# Fitting a minibinder to a transglycosylase SLT domain

How does a small helical protein fit a surface where greasy side chains, charges and exposed backbone lie side by side? Burying hydrocarbon is favorable, but every polar group stripped of water needs a new partner. That is the problem posed by this target, a transglycosylase SLT domain-containing protein from Pseudomonadota.

Target sequence: MQWLDHVAAIPHGAIRLAWAAHVDDAFAERVIEMCEDFGWSMDQAGHVMACIAFESGRTFSPEIQNAAGSGATGLIQFMPATARGLGTTTDELAGMTPTRQLDYVQDYFQPYHRRIRTLPDMYMAILLPKYVGEPGGSVLFSGGIAYRQNAGLDANSDGKITKDEASAKVQNMLVEGQRPANSRLIAP

Starting 66-residue minibinder: EDLDFFEEMQELLMTQFGLSPEEAEELAEELRELLRSFDDDVGFTEEMVAEFFFRLVFRFFAPAGQ

Predicted complex (target, then binder):
């Protein structure tokens, strides 16, 4: 019984995985495996899918690049220096299968996995890792150029943009991915 | 690198995004403050922290999903 409690992330039956209608079985199973490796729940498997859908523009493409020319590439829009820190390059990542690139997504989340409890935590690991595990009301920026360029995210108009406010679009992406047309049952 | 990392960033912001010298200097100071606040637990480089900062600035202006 206690062993089963410690591996509660292992599915006991079919799960409905957000966005899984847009990926093959190998990809979906690899996301579930990542969650099992981290001790994450199946809800967090949906969070992984939502972050990837958001970062990849719903394509789940390992080679998709940011239009702004930053060099950001693939499932979580790996930046060039970040890719080098993982022992690869954005060119190499772009040449991988989507499922193979999930190995690097897992490596990227490894340092944060114990502090990732919510979808905003998972998104902060991609956006601004300093705030992983911090309260949802934590202020990311308040004033300066970064605030002025993002003032539309300031939901309560108090001059501050919080972790939850910055995560709102990914929260919406999860809801969209949970719709029957976008999700599917993944059987053990 | 021989060039100051922040000087290179300021020049890029002015030439690529049309920021004034004053605006570019303000963003560089915001990045310096971010660097001081980063824990060393993960071994972040200045380059990696700048990438996270650019993601903040560019992501919220870029079309969704790109």

Nothing here is measured in a laboratory: structures and outcomes alike are computed predictions. Each variant is made from, and compared with, the baseline, meaning the best design so far. Changed residues always belong to the binder, and the residues they touch belong to the target.

## Glutamate 51 to lysine

Problem: Glu51, in the binder's third helix, lies against target Met79, Pro80 and Ala81. It hydrogen-bonds to the backbone of Ala81 and Thr82 and to the Thr82 side chain. What does reversing its charge do?

Solution: The predicted effect is negative, and the binder has no reliable placement. Glutamate probably caps the start of a target helix, accepting hydrogen bonds that lysine cannot.

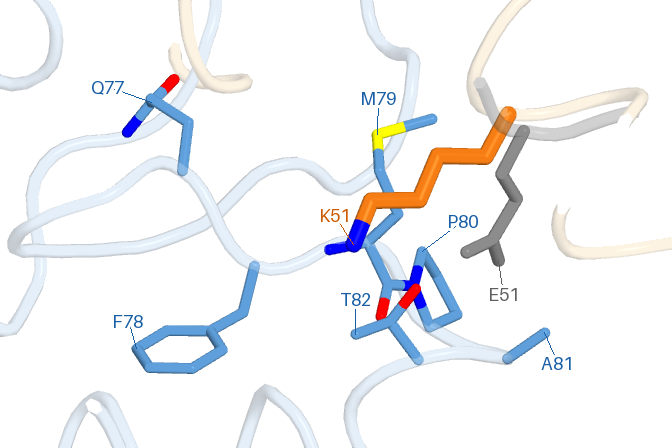
Glutamate 51 (gray) to lysine (orange) is overlaid on the baseline pose, with target residues Gln77 through Thr82 in blue. In every panel, a dashed line is a polar contact in that particular model; some don't hold up in repeat predictions, and the text doesn't count them.

## Leucine 34 to glutamate, phenylalanine 52 to tryptophan

Problem: Leu34, in the second helix, touches target Leu128, while Phe52, in the third, touches Pro129. How do a charge and a larger ring fare?

Solution: The pair is expected to hurt, leaving the pose uncertain. Either charge beside hydrocarbon or crowding by the ring could be responsible.

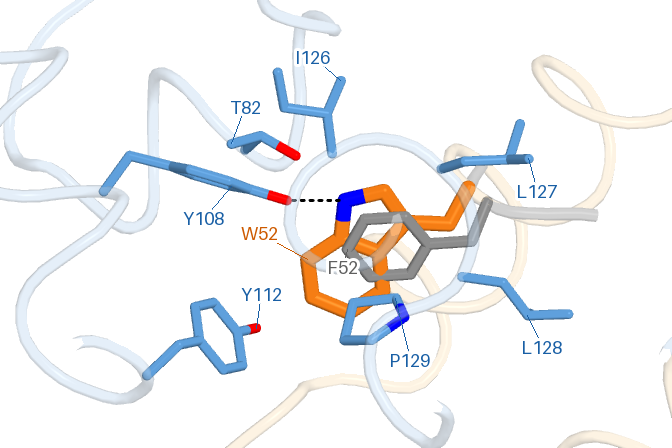
Phenylalanine 52 to tryptophan appears near target Tyr112, Leu128 and Pro129.

## Leucine 27 to methionine, glutamate 51 to asparagine

Problem: Leu27, in the second helix, rests on target Ile145, and Glu51 bonds to Ala81 and Thr82. What follows from a flexible chain and a neutral amide?

Solution: The prediction is negative, with no dependable pose. Asparagine may cap the target helix poorly, though methionine could share the blame.

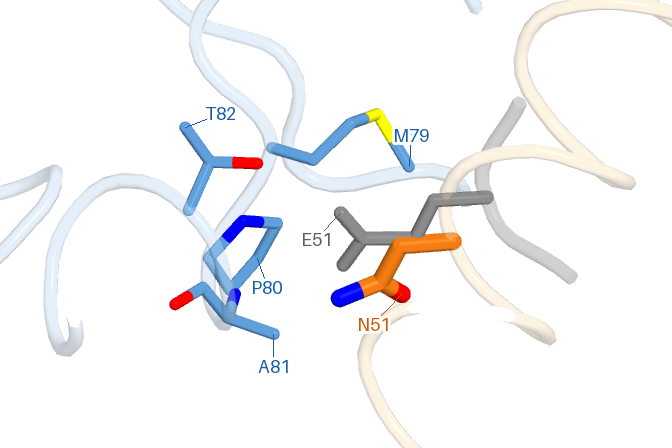
Glutamate 51 to asparagine is shown with target Met79 through Thr82.

## Glutamate 47 to isoleucine, leucine 56 to phenylalanine

Problem: In the third helix, Glu47 touches target Ala81 and forms a salt bridge with Arg84, while Leu56 meets Leu127 and Phe141. What does more hydrophobic surface do?

Solution: The predicted effect is neutral, so the baseline stays. Ile47 keeps only Ala81, and Phe56 additionally reaches Ala146, Asn150 and Leu153. That extra packing may offset losing the salt bridge and a hydrogen bond from binder Glu51 to Thr82.

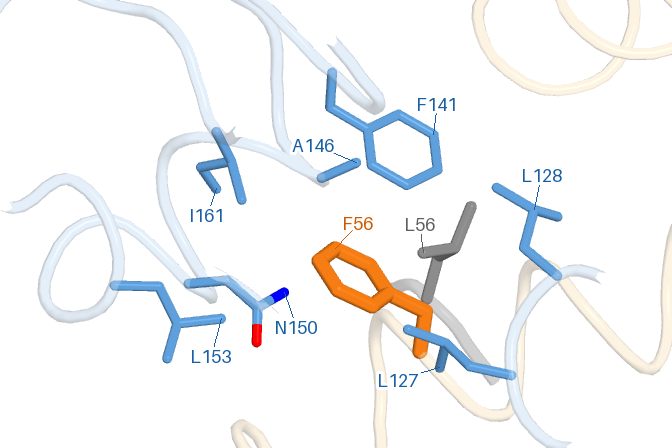
Leucine 56 to phenylalanine sits among target Leu127, Phe141, Ala146, Asn150 and Leu153.

## Glutamate 51 to methionine, glutamine 66 to serine

Problem: Glu51 both packs and hydrogen-bonds around target Ala81, while the terminal Gln66 grazes Asn66 and its neighbors. How do a nonpolar chain and a smaller tail residue compare?

Solution: They are expected to hurt, and no trustworthy pose emerges. Losing the carboxylate is the likelier cause, although neither change is tested alone.

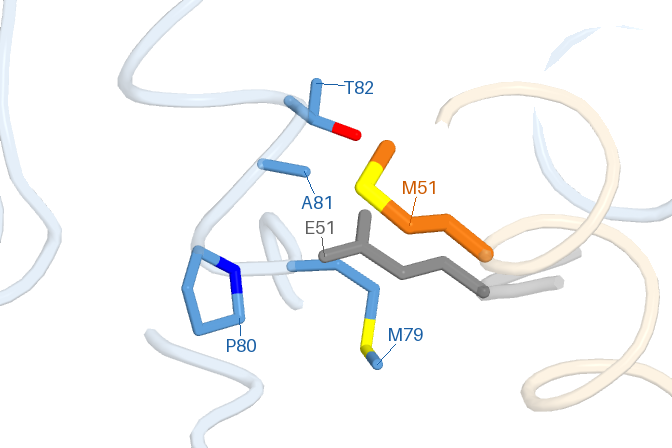
Glutamate 51 to methionine is drawn beside target Met79 through Thr82.

## Phenylalanine 38 to aspartate

Problem: Phe38, in a binder loop, leans on target Leu128 and Lys130. What happens when a small acid replaces the ring?

Solution: The predicted effect is strongly positive, and this variant becomes the baseline. Asp38 makes no lasting contact, but the binder shifts: its Leu34 gains Tyr131, Phe141 and a backbone hydrogen bond to Lys130, while a few other contacts lapse. Removing the ring may let the second helix settle better.

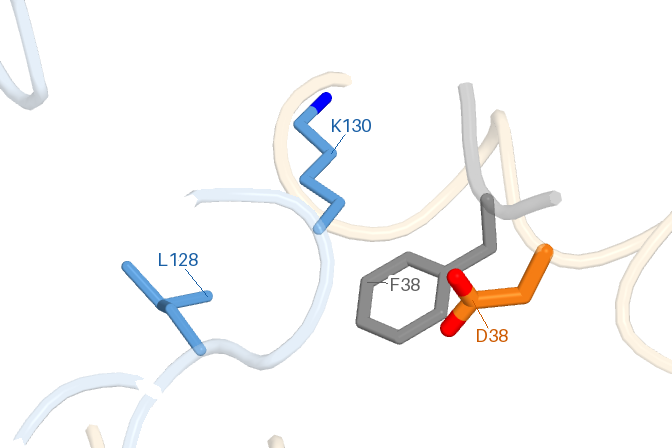
Phenylalanine 38 to aspartate appears with target Leu128 and Lys130.

## Leucine 35 to phenylalanine

Problem: Leu35, ending the second helix, only brushes target Leu128 and Lys130. What does a larger side chain do?

Solution: It is expected to hurt. Phe35 rests on Leu128, but binder Leu34 loses its bond to Lys130, and binder Phe52 and Arg59 leave Leu127. The ring may gain its contact by displacing others.

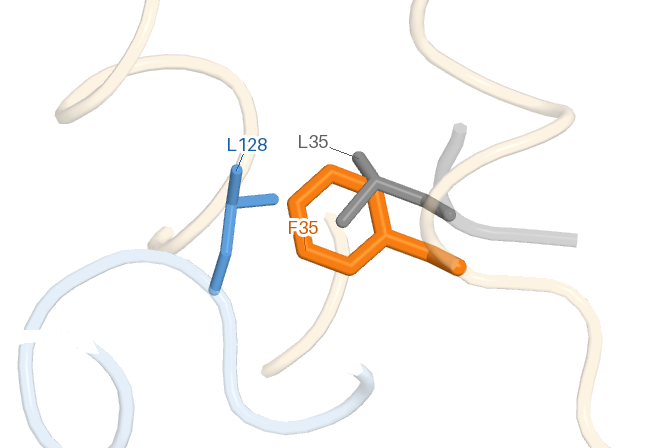
Leucine 35 to phenylalanine is shown beside target Leu128.

## Arginine 55 to phenylalanine

Problem: Arg55, in the third helix, pairs with target Glu55, hydrogen-bonds to the Gln77 and Ile126 backbones, and lies against Ile126 and Leu127. How does an aromatic ring fare?

Solution: The predicted effect is strongly negative, without a reliable pose. The ring donates no hydrogen bonds, probably leaving target carbonyls unsatisfied.

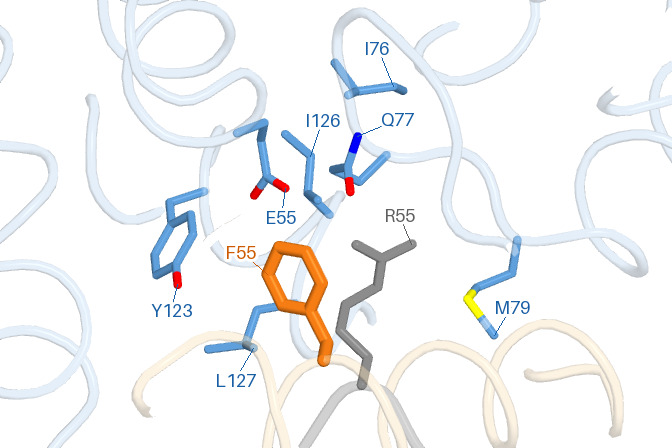
Arginine 55 to phenylalanine appears among target Glu55, Gln77, Ile126 and Leu127.

## Leucine 35 to methionine, phenylalanine 52 to aspartate

Problem: Leu35 skims target Leu128 and Lys130, while Phe52 covers Leu127 and Pro129. What do a flexible chain and an acid bring?

Solution: Together they are expected to hurt greatly. Neither new residue holds a contact. Replacing a ring with a charge on this hydrophobic patch is the plausible cause, though methionine's part is unresolved.

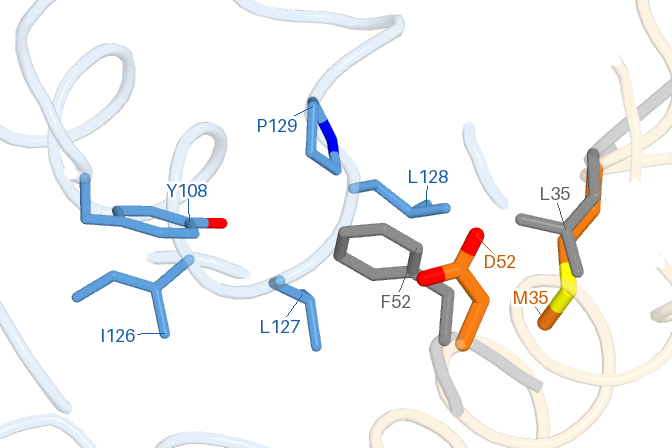
Phenylalanine 52 to aspartate and leucine 35 to methionine are drawn with target Ile126 through Pro129.

## Arginine 59 to glutamine

Problem: Arg59, in the third helix, touches target Phe54 and Leu127, forms a salt bridge with Glu55 and hydrogen-bonds to Tyr123. What if it stays polar but becomes neutral?

Solution: A large negative effect is predicted, and the placement becomes uncertain. Glutamine probably lacks the reach and charge these partners favor.

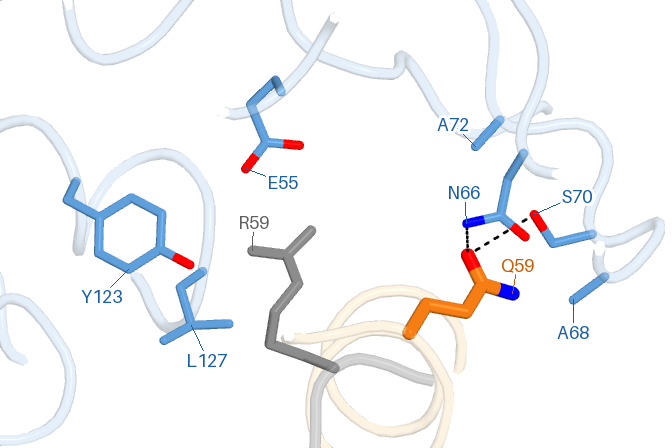
Arginine 59 to glutamine is shown near target Glu55, Tyr123 and Leu127.

## Arginine 59 to proline

Problem: The same arginine links target Glu55 and Tyr123. How does a compact, rigid residue compare?

Solution: Proline is expected to hurt severely, again with no dependable pose. It cannot make those polar contacts and may also distort the helix.

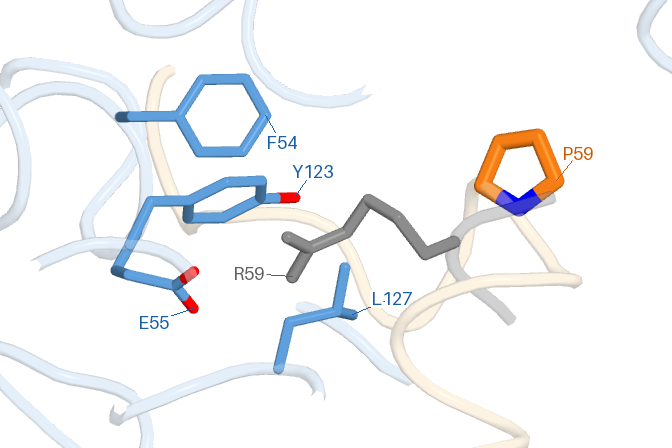
Arginine 59 to proline is overlaid on the baseline pose beside target Phe54, Glu55, Tyr123 and Leu127.

## Phenylalanine 44 to methionine

Problem: Phe44, in the loop before the third helix, touches target Pro129. How much does its ring matter?

Solution: The prediction is essentially unchanged, and the baseline stays. Met44 has no persistent partner, suggesting that this contact contributes little.

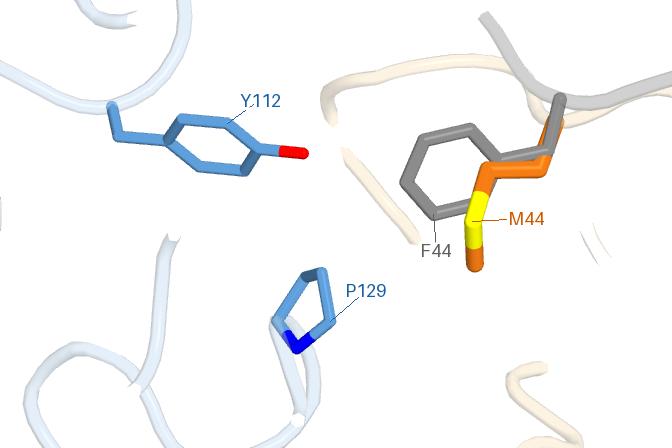
Phenylalanine 44 to methionine appears with target Tyr112 and Pro129.

## Leucine 34 to isoleucine, leucine 56 to isoleucine

Problem: Leu34 meets target Leu128, Tyr131 and Phe141 and makes a backbone bond to Lys130. Leu56 touches Leu127 and Leu128. What does moving each side chain's branch do?

Solution: The predicted effect is negative. Ile56 keeps both partners, whereas Ile34 retains only Phe141. This points to poorer fit at position 34, without isolating it.

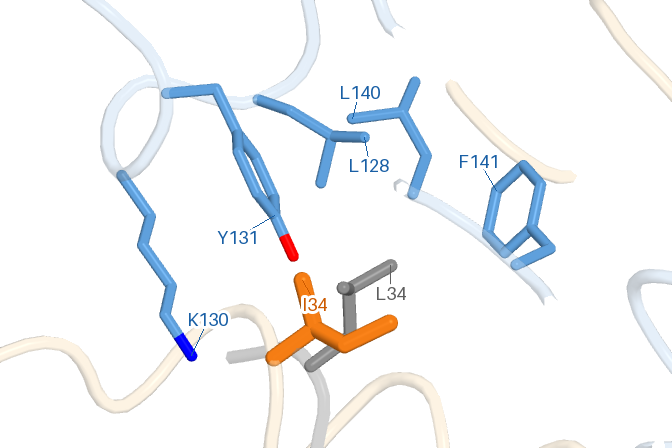
Leucine 34 to isoleucine sits among target Leu128, Lys130, Tyr131 and Phe141.

## Arginine 32 to phenylalanine, arginine 36 to valine

Problem: Neither Arg32, in the second helix, nor Arg36, in the following loop, consistently touches the target. What happens when both become hydrophobic?

Solution: The pair is expected to help and joins the baseline. Phe32 has no steady partner, while Val36 takes over from binder Leu34 in making a backbone bond to Lys130. Less positive charge near that lysine may contribute, but the contacts do not clearly explain the gain.

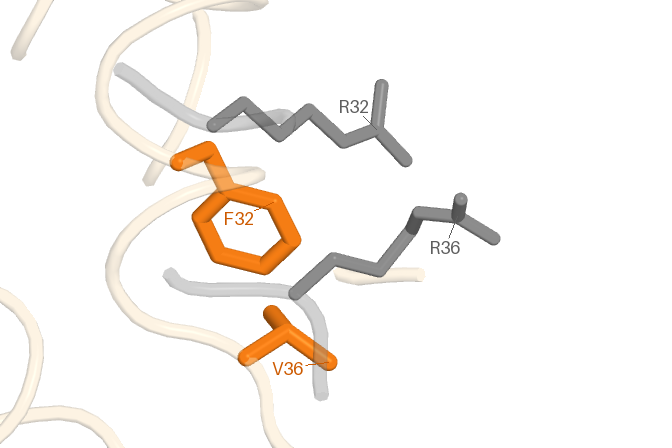
Arginine 36 to valine and arginine 32 to phenylalanine are shown, with no target residue near enough to draw.

## Arginine 55 to tryptophan

Problem: Arg55 keeps its bonds to target Glu55, Gln77 and Ile126 and now also touches Met79. How does a ring bearing a hydrogen-bond donor fare?

Solution: The prediction is strongly negative, with no convincing placement. One donor on a bulky ring probably cannot span the carbonyls that arginine bridges.

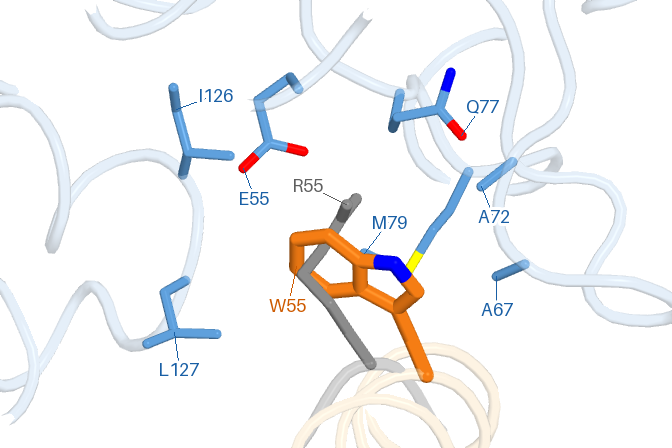
Arginine 55 to tryptophan appears among target Glu55, Gln77, Met79 and Ile126.

## Leucine 19 to tyrosine, glutamate 30 to valine

Problem: Leu19, in a loop, has no regular partner, and Glu30, in the second helix, now only grazes the target around Gly144 to Ala146. What do a phenol and a small hydrophobe do?

Solution: The predicted effect is positive, and both changes carry forward. Tyr19 rests on Ile145 and hydrogen-bonds to Gln149, while Val30 just brushes Ala146. Tyrosine's reach may explain the gain, though it is not tested alone. Binder Arg55 loses its salt bridge but keeps its backbone partners.

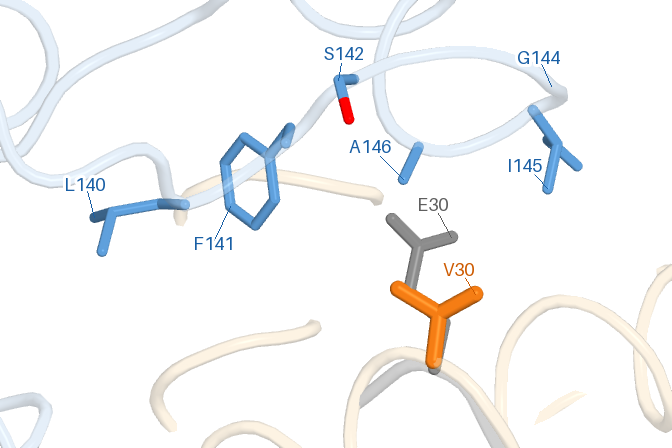
Glutamate 30 to valine is drawn near target Gly144, Ile145 and Ala146.

## Glutamate 51 to aspartate, arginine 55 to lysine

Problem: Glu51 bonds to target Ala81 and Thr82, and Arg55 to the Gln77 and Ile126 backbones. What happens if both shorten but keep their charges?

Solution: The changes are expected to hurt and are not kept. Both retain those hydrogen bonds, and Lys55 adds one to Ile76, but Asp51 loses packing against Pro80 and Lys55 against Ile126. Shape may therefore matter alongside charge, at either position or both.

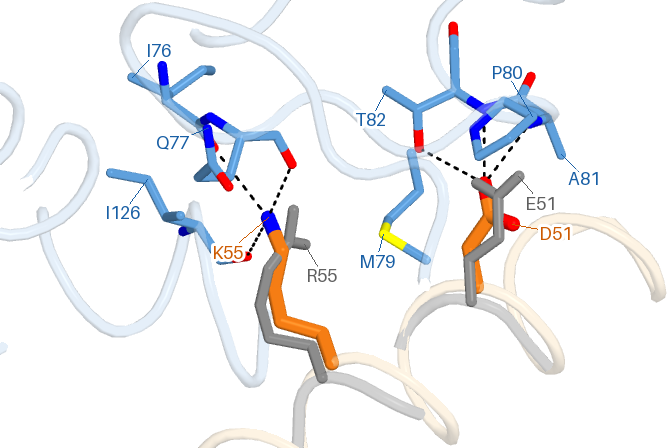
Arginine 55 to lysine and glutamate 51 to aspartate appear with target Gln77, Pro80, Thr82 and Ile126.

## What this target wants

The best design carries phenylalanine 38 to aspartate, arginine 32 to phenylalanine, arginine 36 to valine, leucine 19 to tyrosine and glutamate 30 to valine. Its interface is confidently modelled and predicted to be far better than the starting one.

Final sequence: EDLDFFEEMQELLMTQFGYSPEEAEELAEVLFELLVSDDDDVGFTEEMVAEFFFRLVFRFFAPAGQ

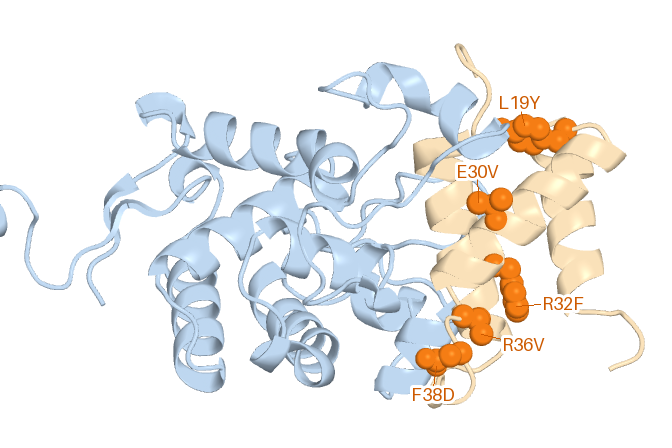
The final complex shows the target in pale blue, the binder in pale orange and the changed side chains as orange spheres.

The predictions favor three polar anchors on the binder's third helix: glutamate at 51 for target Ala81 and Thr82, arginine at 55 for the Gln77 and Ile126 backbones, and arginine at 59 for Glu55 and Tyr123. Every variant replacing one is expected to hurt, even when charge is preserved.

Around them, the predictions favor fitted hydrophobic side chains: binder Phe52 on Pro129, Leu34 on Tyr131 and Phe141, Leu35 on Leu128, and Tyr19 on Ile145, although much of this evidence comes from paired changes. Binder positions 44, 47 and 56 appear more tolerant. Near the end of the second helix, aspartate is preferred to phenylalanine at 38, and a hydrophobic pair to the arginines at 32 and 36. The predictions argue against acids facing the target's Leu127 to Pro129 patch, an aromatic ring at binder position 35, and trading an anchor's hydrogen bonds for bulk.